Designing a nanobody against a fungal glutaredoxin-like protein

How do you grip a surface where acidic side chains sit among oily and aromatic ones? Carboxylates need polar partners if they are to give up water, while their nonpolar neighbours need covering. That is the problem posed by this largely helical site on a glutaredoxin-like protein from Trichosporonaceae.

The target sequence: MPPRVPISRLPRLTLFTGGPECGLCEVSRELRNADHANFQVALDYLDLVYETHPFDLELFNIRDPPKEADPMEANKWKRMYQYDIPVLHLEGKEVQRNKINTPELKKILEDWQAQRREEQQASK

The starting nanobody: EVQLVESGGGQVETGGSLRLSCQASGSNLNFNGMAWFRQRPGKEREFVATITWRMGLATYGSSVKGRFTISRDNAKSTVYLQMNSLKPEDTAVYYCYAKNFSSGSWGQGTQVTVSS

Predicted starting complex, target first:
Amino acid sequence: MPPRVPISRLPRLTLFTGGPECGLCEVSRELRNADHANFQVALDYLDLVYETHPFDLELFNIRDPPKEADPMEANKWKRMYQYDIPVLHLEGKEVQRNKINTPELKKILEDWQAQRREEQQASK
Amino acid sequence: EVQLVESGGGQVETGGSLRLSCQASGSNLNFNGMAWFRQRPGKEREFVATITWRMGLATYGSSVKGRFTISRDNAKSTVYLQMNSLKPEDTAVYYCYAKNFSSGSWGQGTQVTVSS
Repeated sequence: MPPRVPISRLPRLTLFTGGPECGLCEVSRELRNADHANFQVALDYLDLVYETHPFDLELFNIRDPPKEADPMEANKWKRMYQYDIPVLHLEGKEVQRNKINTPELKKILEDWQAQRREEQQASK
Repeated sequence: EVQLVESGGGQVETGGSLRLSCQASGSNLNFNGMAWFRQRPGKEREFVATITWRMGLATYGSSVKGRFTISRDNAKSTVYLQMNSLKPEDTAVYYCYAKNFSSGSWGQGTQVTVSS
């Protein structure tokens, strides 16, 4: 019989950022602002964490939100986070702000995975 | 030291397609991502696309979004750029870039020419 857990799913992380999503600032002396640099650094750290702790990543540019985003909610995130980006949510709940702390994030993800295994065992 | 070798450039008609490749080799292949830049005649080098190495998250410049697709093959240490619906404005030398946090390495570039 296949396992009763129907799909092993990855935790969903949302990274709230500002500025453009490009590599230009990392490879050009024409770097724009702190928001872009912080975004690229956050991606670098998330990429390292991903190697051992995979996740699904969603990006939310608070200064140019996705077209499908609710405008009222997008304005809320901009007001709340404009001085604290990068901000990271796990499954919709804020877990880090101002920077990505990789040892802490790994533990947060490990705890999330442990919680899912415990829920799976309890359903037996 | 990382060495980058681009290939796949050439001449193509407007509306055509090309696929660029860039293979990384050497010691210390622990980069965070790879990117494509281009330098059009008389212009400064500009961003085209980037992909994070482990996550595979792709980001594109506005002028190429929807037409170009970046991808990577971790096992071959290779990044690709599929260029569709090419326009004369896409004529440029295309450069591969491999990023490791605050440092990076450039390829020597490959010429792409789109004729009208």

Every structure and every change in binding here comes from computation, not measurement. Numbering runs sequentially along each chain, with no antibody scheme, and CDR1 to CDR3 are the nanobody's binding loops. Each candidate is built on and compared with the working design, the best so far.

1. Q: Does Tyr97His, in CDR3, improve binding, or is it a liability? A: Neither; it is predicted to be neutral, and Tyr97 stays. Neither ring holds a steady contact with the target. Packing appears elsewhere, against the target's His36, Phe39 and Asp47, but brings no net benefit.

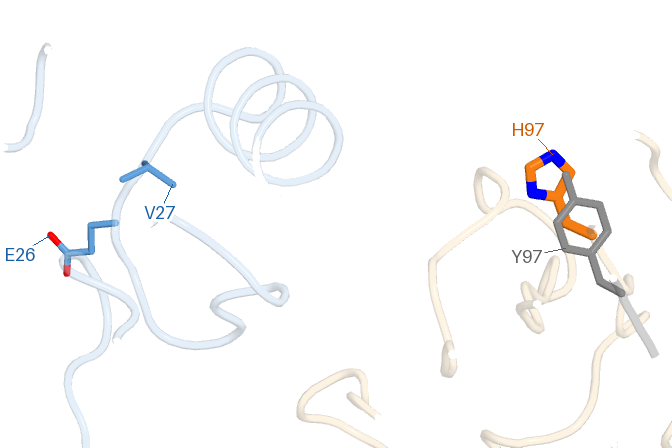
Tyr97His near the target's Glu26 and Val27, with the old side chain gray, the new one orange and target residues blue. Here and below, any dashes link polar atoms that lie close in one sampled model; the description keeps to bonds found in a majority of the models.

2. Q: Is complex formation favoured or disfavoured by Asn32Lys, in CDR1? A: Disfavoured, in the model. Lysine rests against the target's Asp44, as asparagine does, without forming a salt bridge. Meanwhile the binder's Phe101 loses the target's Asp44 and Tyr45, so the longer chain may be disturbing a neighbour.

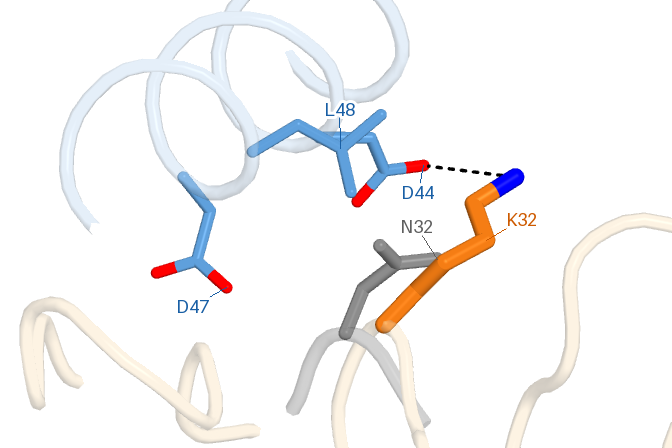
Asn32Lys with the target's Asp44, Asp47 and Leu48.

3. Q: Does Thr52Arg, in CDR2, confer improved recognition of the target? A: No; predicted recognition is essentially unaffected, and Thr52 stays. Threonine only grazes the target's Leu43 and Asp47. Arginine lies against Leu43, hydrogen-bonds to Gln40 and makes a salt bridge with Asp44. Perhaps the cost of stripping water from these groups cancels the gain.

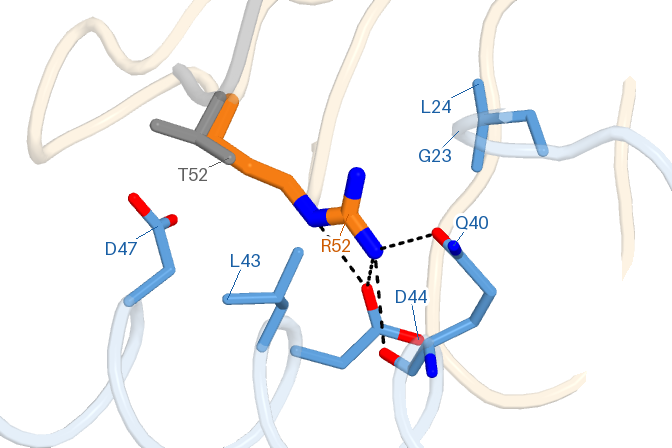
Thr52Arg with the target's Gln40, Leu43, Asp44 and Asp47.

4. Q: Does Arg54Gly, in CDR2, help binding or hinder it? A: It is predicted to be a severe liability. Arginine pairs with the target's Asp47 and Glu51, leans on Leu48 and makes a backbone hydrogen bond to Asp47. With glycine, no reliable binding arrangement emerges. Lost packing, lost charge or a floppier loop could each be responsible.

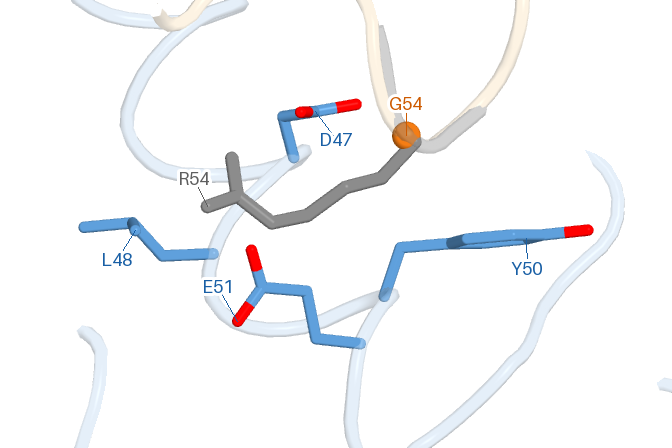
Arg54Gly with the target's Asp47, Leu48, Tyr50 and Glu51.

5. Q: Is the complex favoured or disfavoured by Asn32Met? A: The calculation disfavours it. Asparagine touches the target's Asp44, whereas methionine finds no lasting partner. The binder shifts, and its Leu57 and Phe101 lose the target's Leu59 and Asp44, respectively. Taken with lysine, this suggests that long side chains fit poorly here.

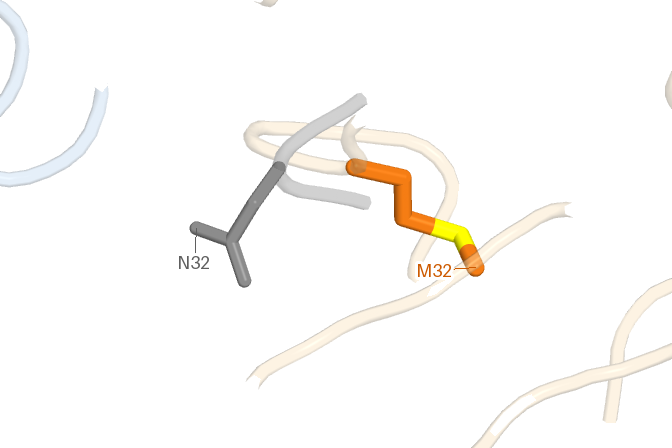
Asn32Met, with the old binder laid onto the new pose and no target residue near enough to draw.

6. Q: Does Phe101Tyr, in CDR3, improve recognition? A: No, predicted recognition worsens. Phenylalanine lies across the target's Asp44, Tyr45 and Leu48, but tyrosine only brushes Leu48. The added hydroxyl probably finds neither room nor a partner on this patch.

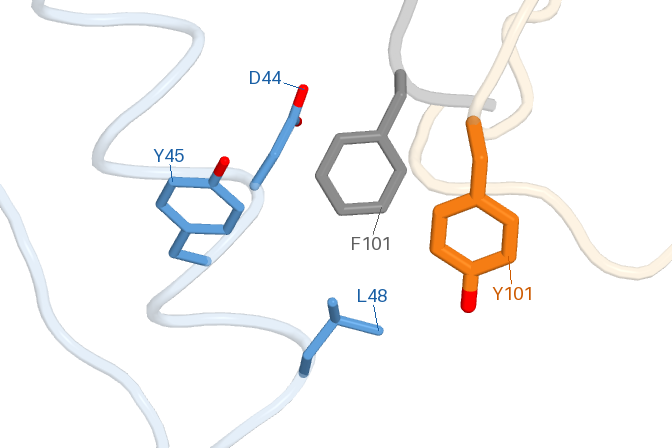
Phe101Tyr with the target's Asp44, Tyr45 and Leu48.

7. Q: Is Met55Leu, in CDR2, an asset or a liability? A: A large liability, as modelled. Methionine nestles among the target's Leu46, Asp47, Tyr50, Phe55 and Leu57, with a backbone hydrogen bond to Asp47. With leucine the binder moves: this residue lands on the target's Val41, Asp44 and Tyr45, and its backbone bonds to Asp44. A branched chain may be unable to reach where slender methionine does.

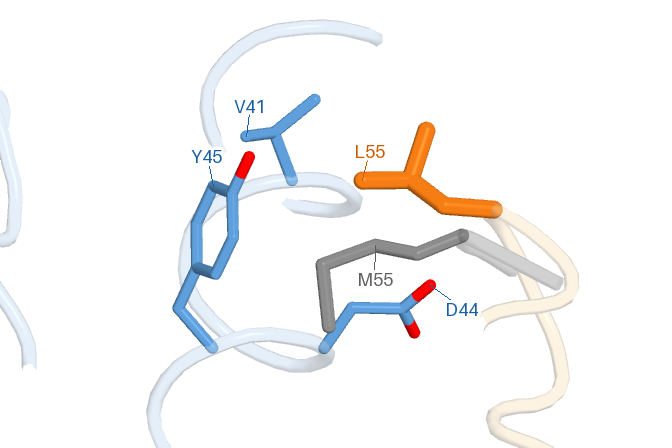
Met55Leu with the target's Val41, Asp44 and Tyr45, the old binder laid onto the new pose.

8. Q: Is complex formation favoured or disfavoured by Arg54Phe + Met55Phe? A: Disfavoured, by prediction. Both backbone bonds to the target's Asp47 survive a shift of the binder. The new Phe54 touches Asp47 and Glu51 but cannot form salt bridges, and the ring at position 55 keeps only the target's Tyr50 and Leu57 as packing partners. We cannot divide the blame from this pair alone.

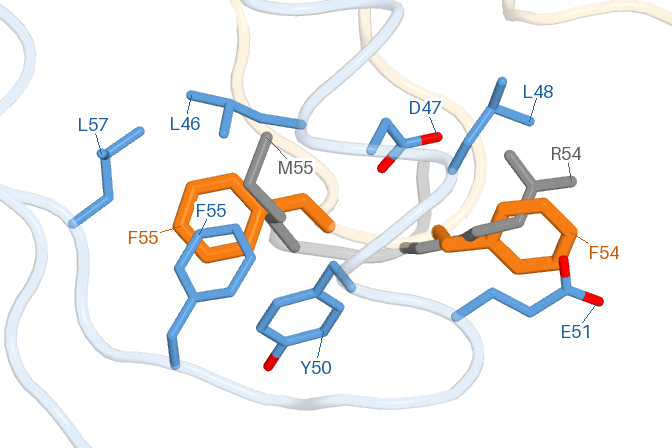
Arg54Phe + Met55Phe with the target's Leu46, Asp47, Tyr50, Glu51, Phe55 and Leu57.

9. Q: Does Lys99Arg + Phe101Pro, in CDR3, confer improved recognition? A: Yes, predicted recognition improves, and this becomes the working design. Arginine keeps lysine's salt bridge to the target's Asp44 and trades a hydrogen bond to Gln40 for packing. Proline covers the same Asp44, Tyr45 and Leu48 as phenylalanine. The binder resettles, its Asn32 now hydrogen-bonding to the target's Asp47 and touching Leu48. A compact, rigid proline may permit this, but the pair shares the credit.

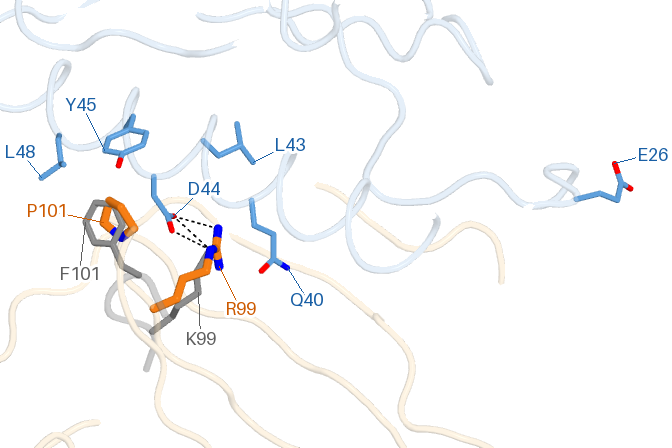
Lys99Arg + Phe101Pro with the target's Gln40, Asp44, Tyr45 and Leu48.

10. Q: Does Gly33Arg, in CDR1, improve binding, or is it a liability? A: It is a predicted liability. Glycine hardly reaches the target's Asp44, while arginine forms a salt bridge with it and lies against Gln40. But the binder's Arg99 stops packing on Asp44, and Asn32 loses its hydrogen bond to the target's Asp47. The newcomer seems to crowd an occupied spot.

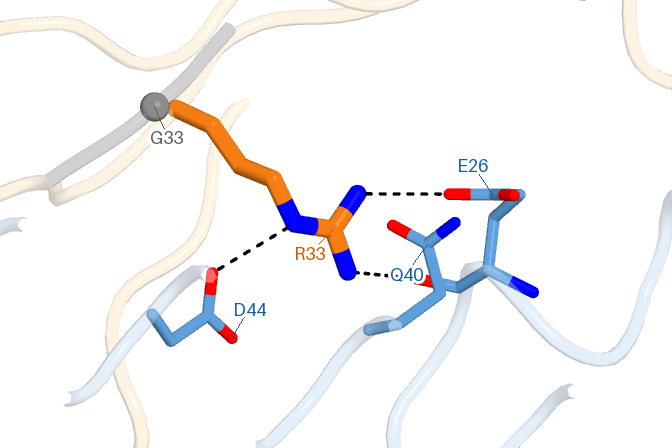
Gly33Arg with the target's Glu26, Gln40 and Asp44.

11. Q: Is association favoured or disfavoured by Trp53Asn, in CDR2? A: Disfavoured, the model says. Either side chain only skims the target's Asp47. Yet the binder's Asn32 loses Asp47 and Leu48, while its Thr52 takes up a hydrogen bond to Asp47. Tryptophan may act indirectly, by bracing the loops.

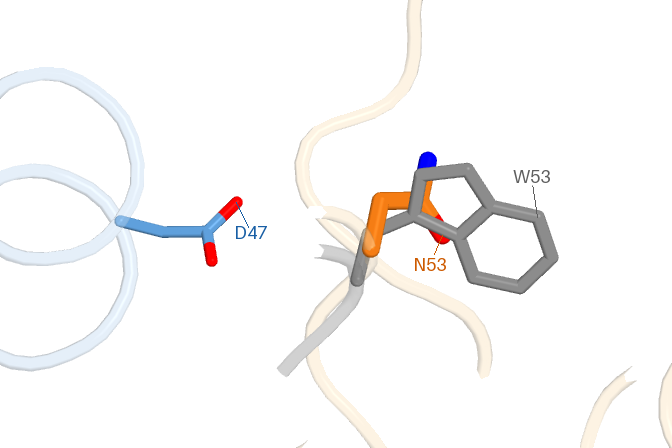
Trp53Asn beside the target's Asp47.

12. Q: Does Trp53Tyr improve recognition? A: No, computed recognition worsens. Tyrosine also just skims the target's Asp47, and the binder's Thr52 again bonds to it as Asn32 lets go. If bracing is the explanation, it takes tryptophan's larger ring system and not simply an aromatic residue.

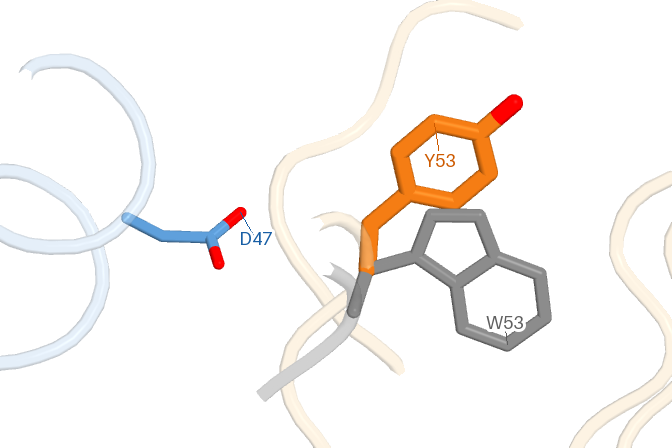
Trp53Tyr beside the target's Asp47.

13. Q: Does Arg99Asp + Pro101Gly help or hinder binding? A: It is expected to hinder it greatly. Aspartate replaces a salt bridge with a like charge beside the target's Asp44, and glycine gives up proline's hold on Asp44, Tyr45 and Leu48. The binder's Asn32 disengages from Asp47 and Leu48 too. Repulsion and lost packing are both plausible causes, and we cannot separate them.

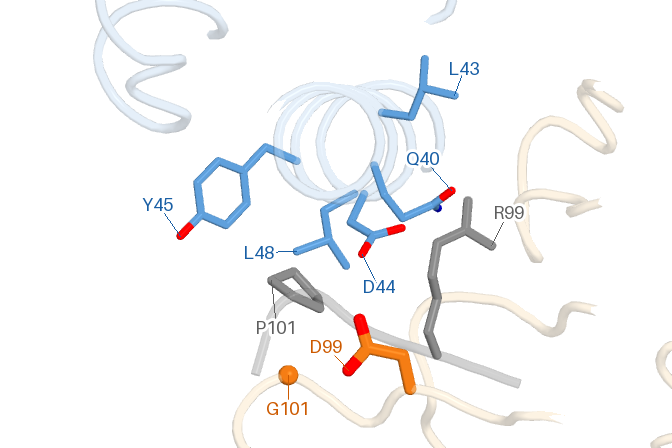
Arg99Asp + Pro101Gly with the target's Gln40, Asp44, Tyr45 and Leu48.

14. Q: Is complex formation favoured or disfavoured by Thr59Tyr, in CDR2? A: Favoured in the prediction, so Tyr59 joins the working design. Threonine touches the target's Pro20 and Phe39, whereas tyrosine spreads over its Phe39, Leu43 and Leu59. The binder's Leu57 gives up the target's Leu59, but a broad ring probably covers this oily patch more fully.

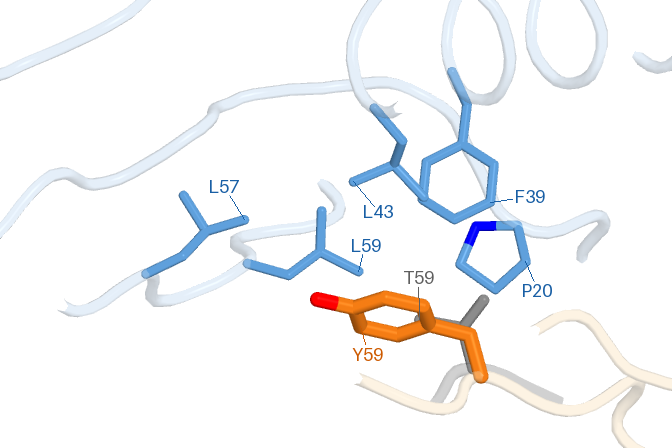
Thr59Tyr with the target's Pro20, Phe39, Leu43 and Leu59.

15. Q: Does Arg99His confer improved recognition? A: Yes, modelled recognition improves, and His99 is carried forward. Histidine still rests on the target's Gln40, but meets Asp44 with a hydrogen bond in place of arginine's salt bridge. The binder's Thr50 also reaches the target's Phe39. A compact polar ring may fit better here than a long cation.

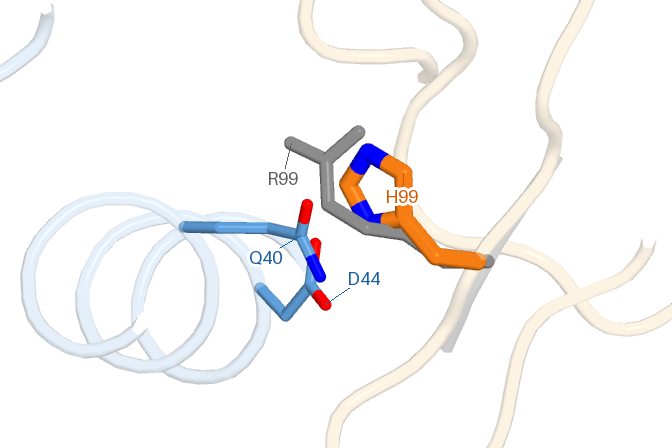
Arg99His with the target's Gln40 and Asp44.

16. Q: Does Pro101Phe improve binding, or is it a liability? A: It is a major liability by prediction. Phenylalanine covers the target's Asp44, Tyr45 and Leu48, as proline does, and even adds backbone hydrogen bonds to Gln40 and Asp44. However, the binder's Asn32 loses Asp47 and Leu48. This single reversal shows that proline matters in the working design, probably by letting CDR1 sit close.

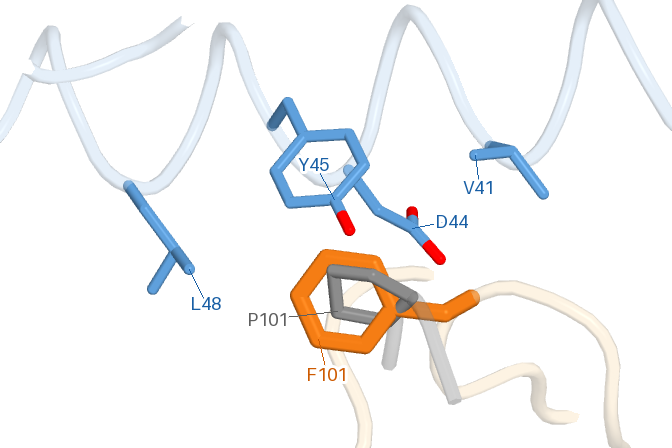
Pro101Phe with the target's Val41, Asp44, Tyr45 and Leu48.

17. Q: Is the complex favoured or disfavoured by Arg54Val? A: Neither; predicted formation is about the same, and Arg54 stays. Valine keeps the backbone bond to the target's Asp47 and packs against Asp47 and Tyr50. The salt bridges to Asp47 and Glu51 go, as does the hydrogen bond from the binder's Asn32. Charge therefore looks dispensable here, and glycine's earlier result more likely reflects lost packing or loop shape.

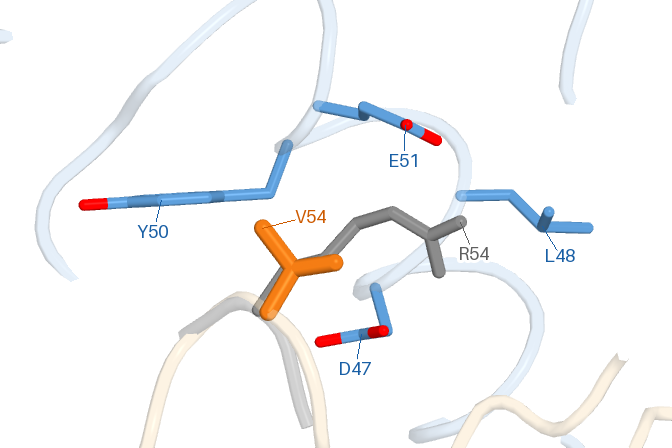
Arg54Val with the target's Asp47, Leu48, Tyr50 and Glu51.

18. Q: Does His99Lys improve recognition? A: No, predicted recognition worsens sharply. Histidine packs on the target's Gln40 and hydrogen-bonds to Asp44; lysine hydrogen-bonds to Gln40 and forms a salt bridge with Asp44. Once more the binder's Asn32 comes away from Asp47 and Leu48. Fit with the neighbouring loop appears to outweigh charge.

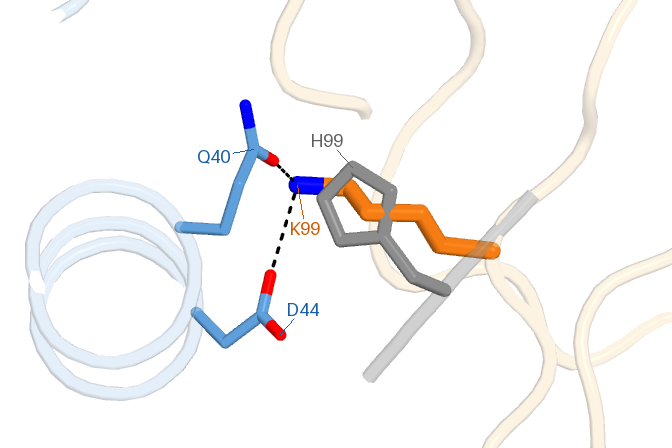
His99Lys with the target's Gln40 and Asp44.

19. Q: Is Met55Phe an asset or a liability on its own? A: A severe liability, in the computation. Methionine's seat among the target's Leu46, Asp47, Tyr50, Phe55 and Leu57 gives way to no dependable binding arrangement, so there are no new contacts to read. Taken with leucine, this suggests that the hollow needs a flexible, unbranched chain.

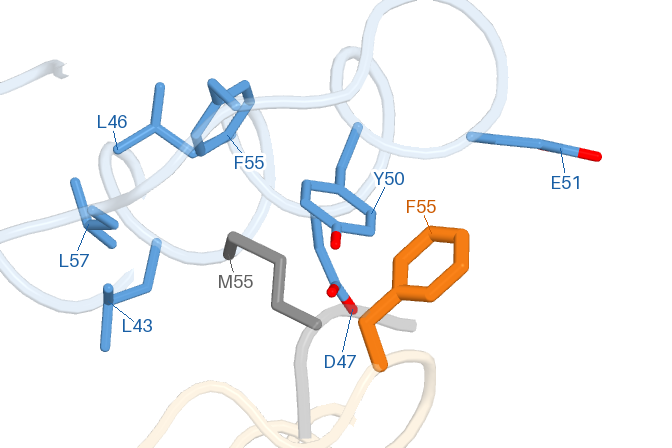
Met55Phe with the target's Leu46, Asp47, Tyr50, Phe55 and Leu57.

The best design overall is the working design from candidate 15, carrying Thr59Tyr + Lys99His + Phe101Pro relative to the start. It is predicted to bind far better than the starting nanobody, and its interface is modelled with confidence.

Its sequence: EVQLVESGGGQVETGGSLRLSCQASGSNLNFNGMAWFRQRPGKEREFVATITWRMGLAYYGSSVKGRFTISRDNAKSTVYLQMNSLKPEDTAVYYCYAHNPSSGSWGQGTQVTVSS

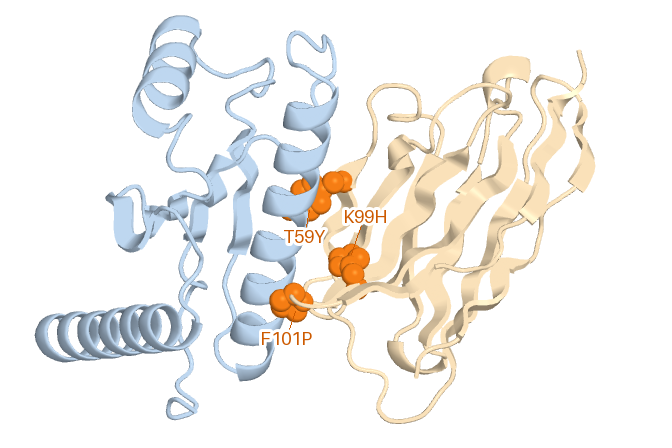
The whole final complex, with the target pale blue, the binder pale orange and the side chains that differ from the start as orange spheres.

So what does this target want from a binder? The predictions favour close nonpolar fit: methionine at binder position 55, in the hollow lined by the target's Leu46, Tyr50, Phe55 and Leu57; tyrosine at 59, over the target's Phe39, Leu43 and Leu59; and proline at 101, against the target's Asp44, Tyr45 and Leu48.

For the target's acids, they favour compact hydrogen-bonding partners, with the binder's His99 at Asp44 and its Asn32 at Asp47. Binder positions 54 and 55 also hold Asp47 through backbone bonds. Arginine or valine serves at 54, and Trp53 is worth keeping despite its slight contact. In the framework, the binder's Phe37 and Phe47 lie against the target's His36, while its Glu44 and Ser62 meet the target's Arg29 and Glu21, though no candidate tests these positions.

The predictions argue against long side chains at binder positions 32 and 33, glycine at 54, leucine or phenylalanine at 55, large rings at 101, and probably a negative charge at 99. Above all, they give no support to adding positive charge merely because the site is acidic: they favour side chains that fit while leaving their neighbours' contacts in place.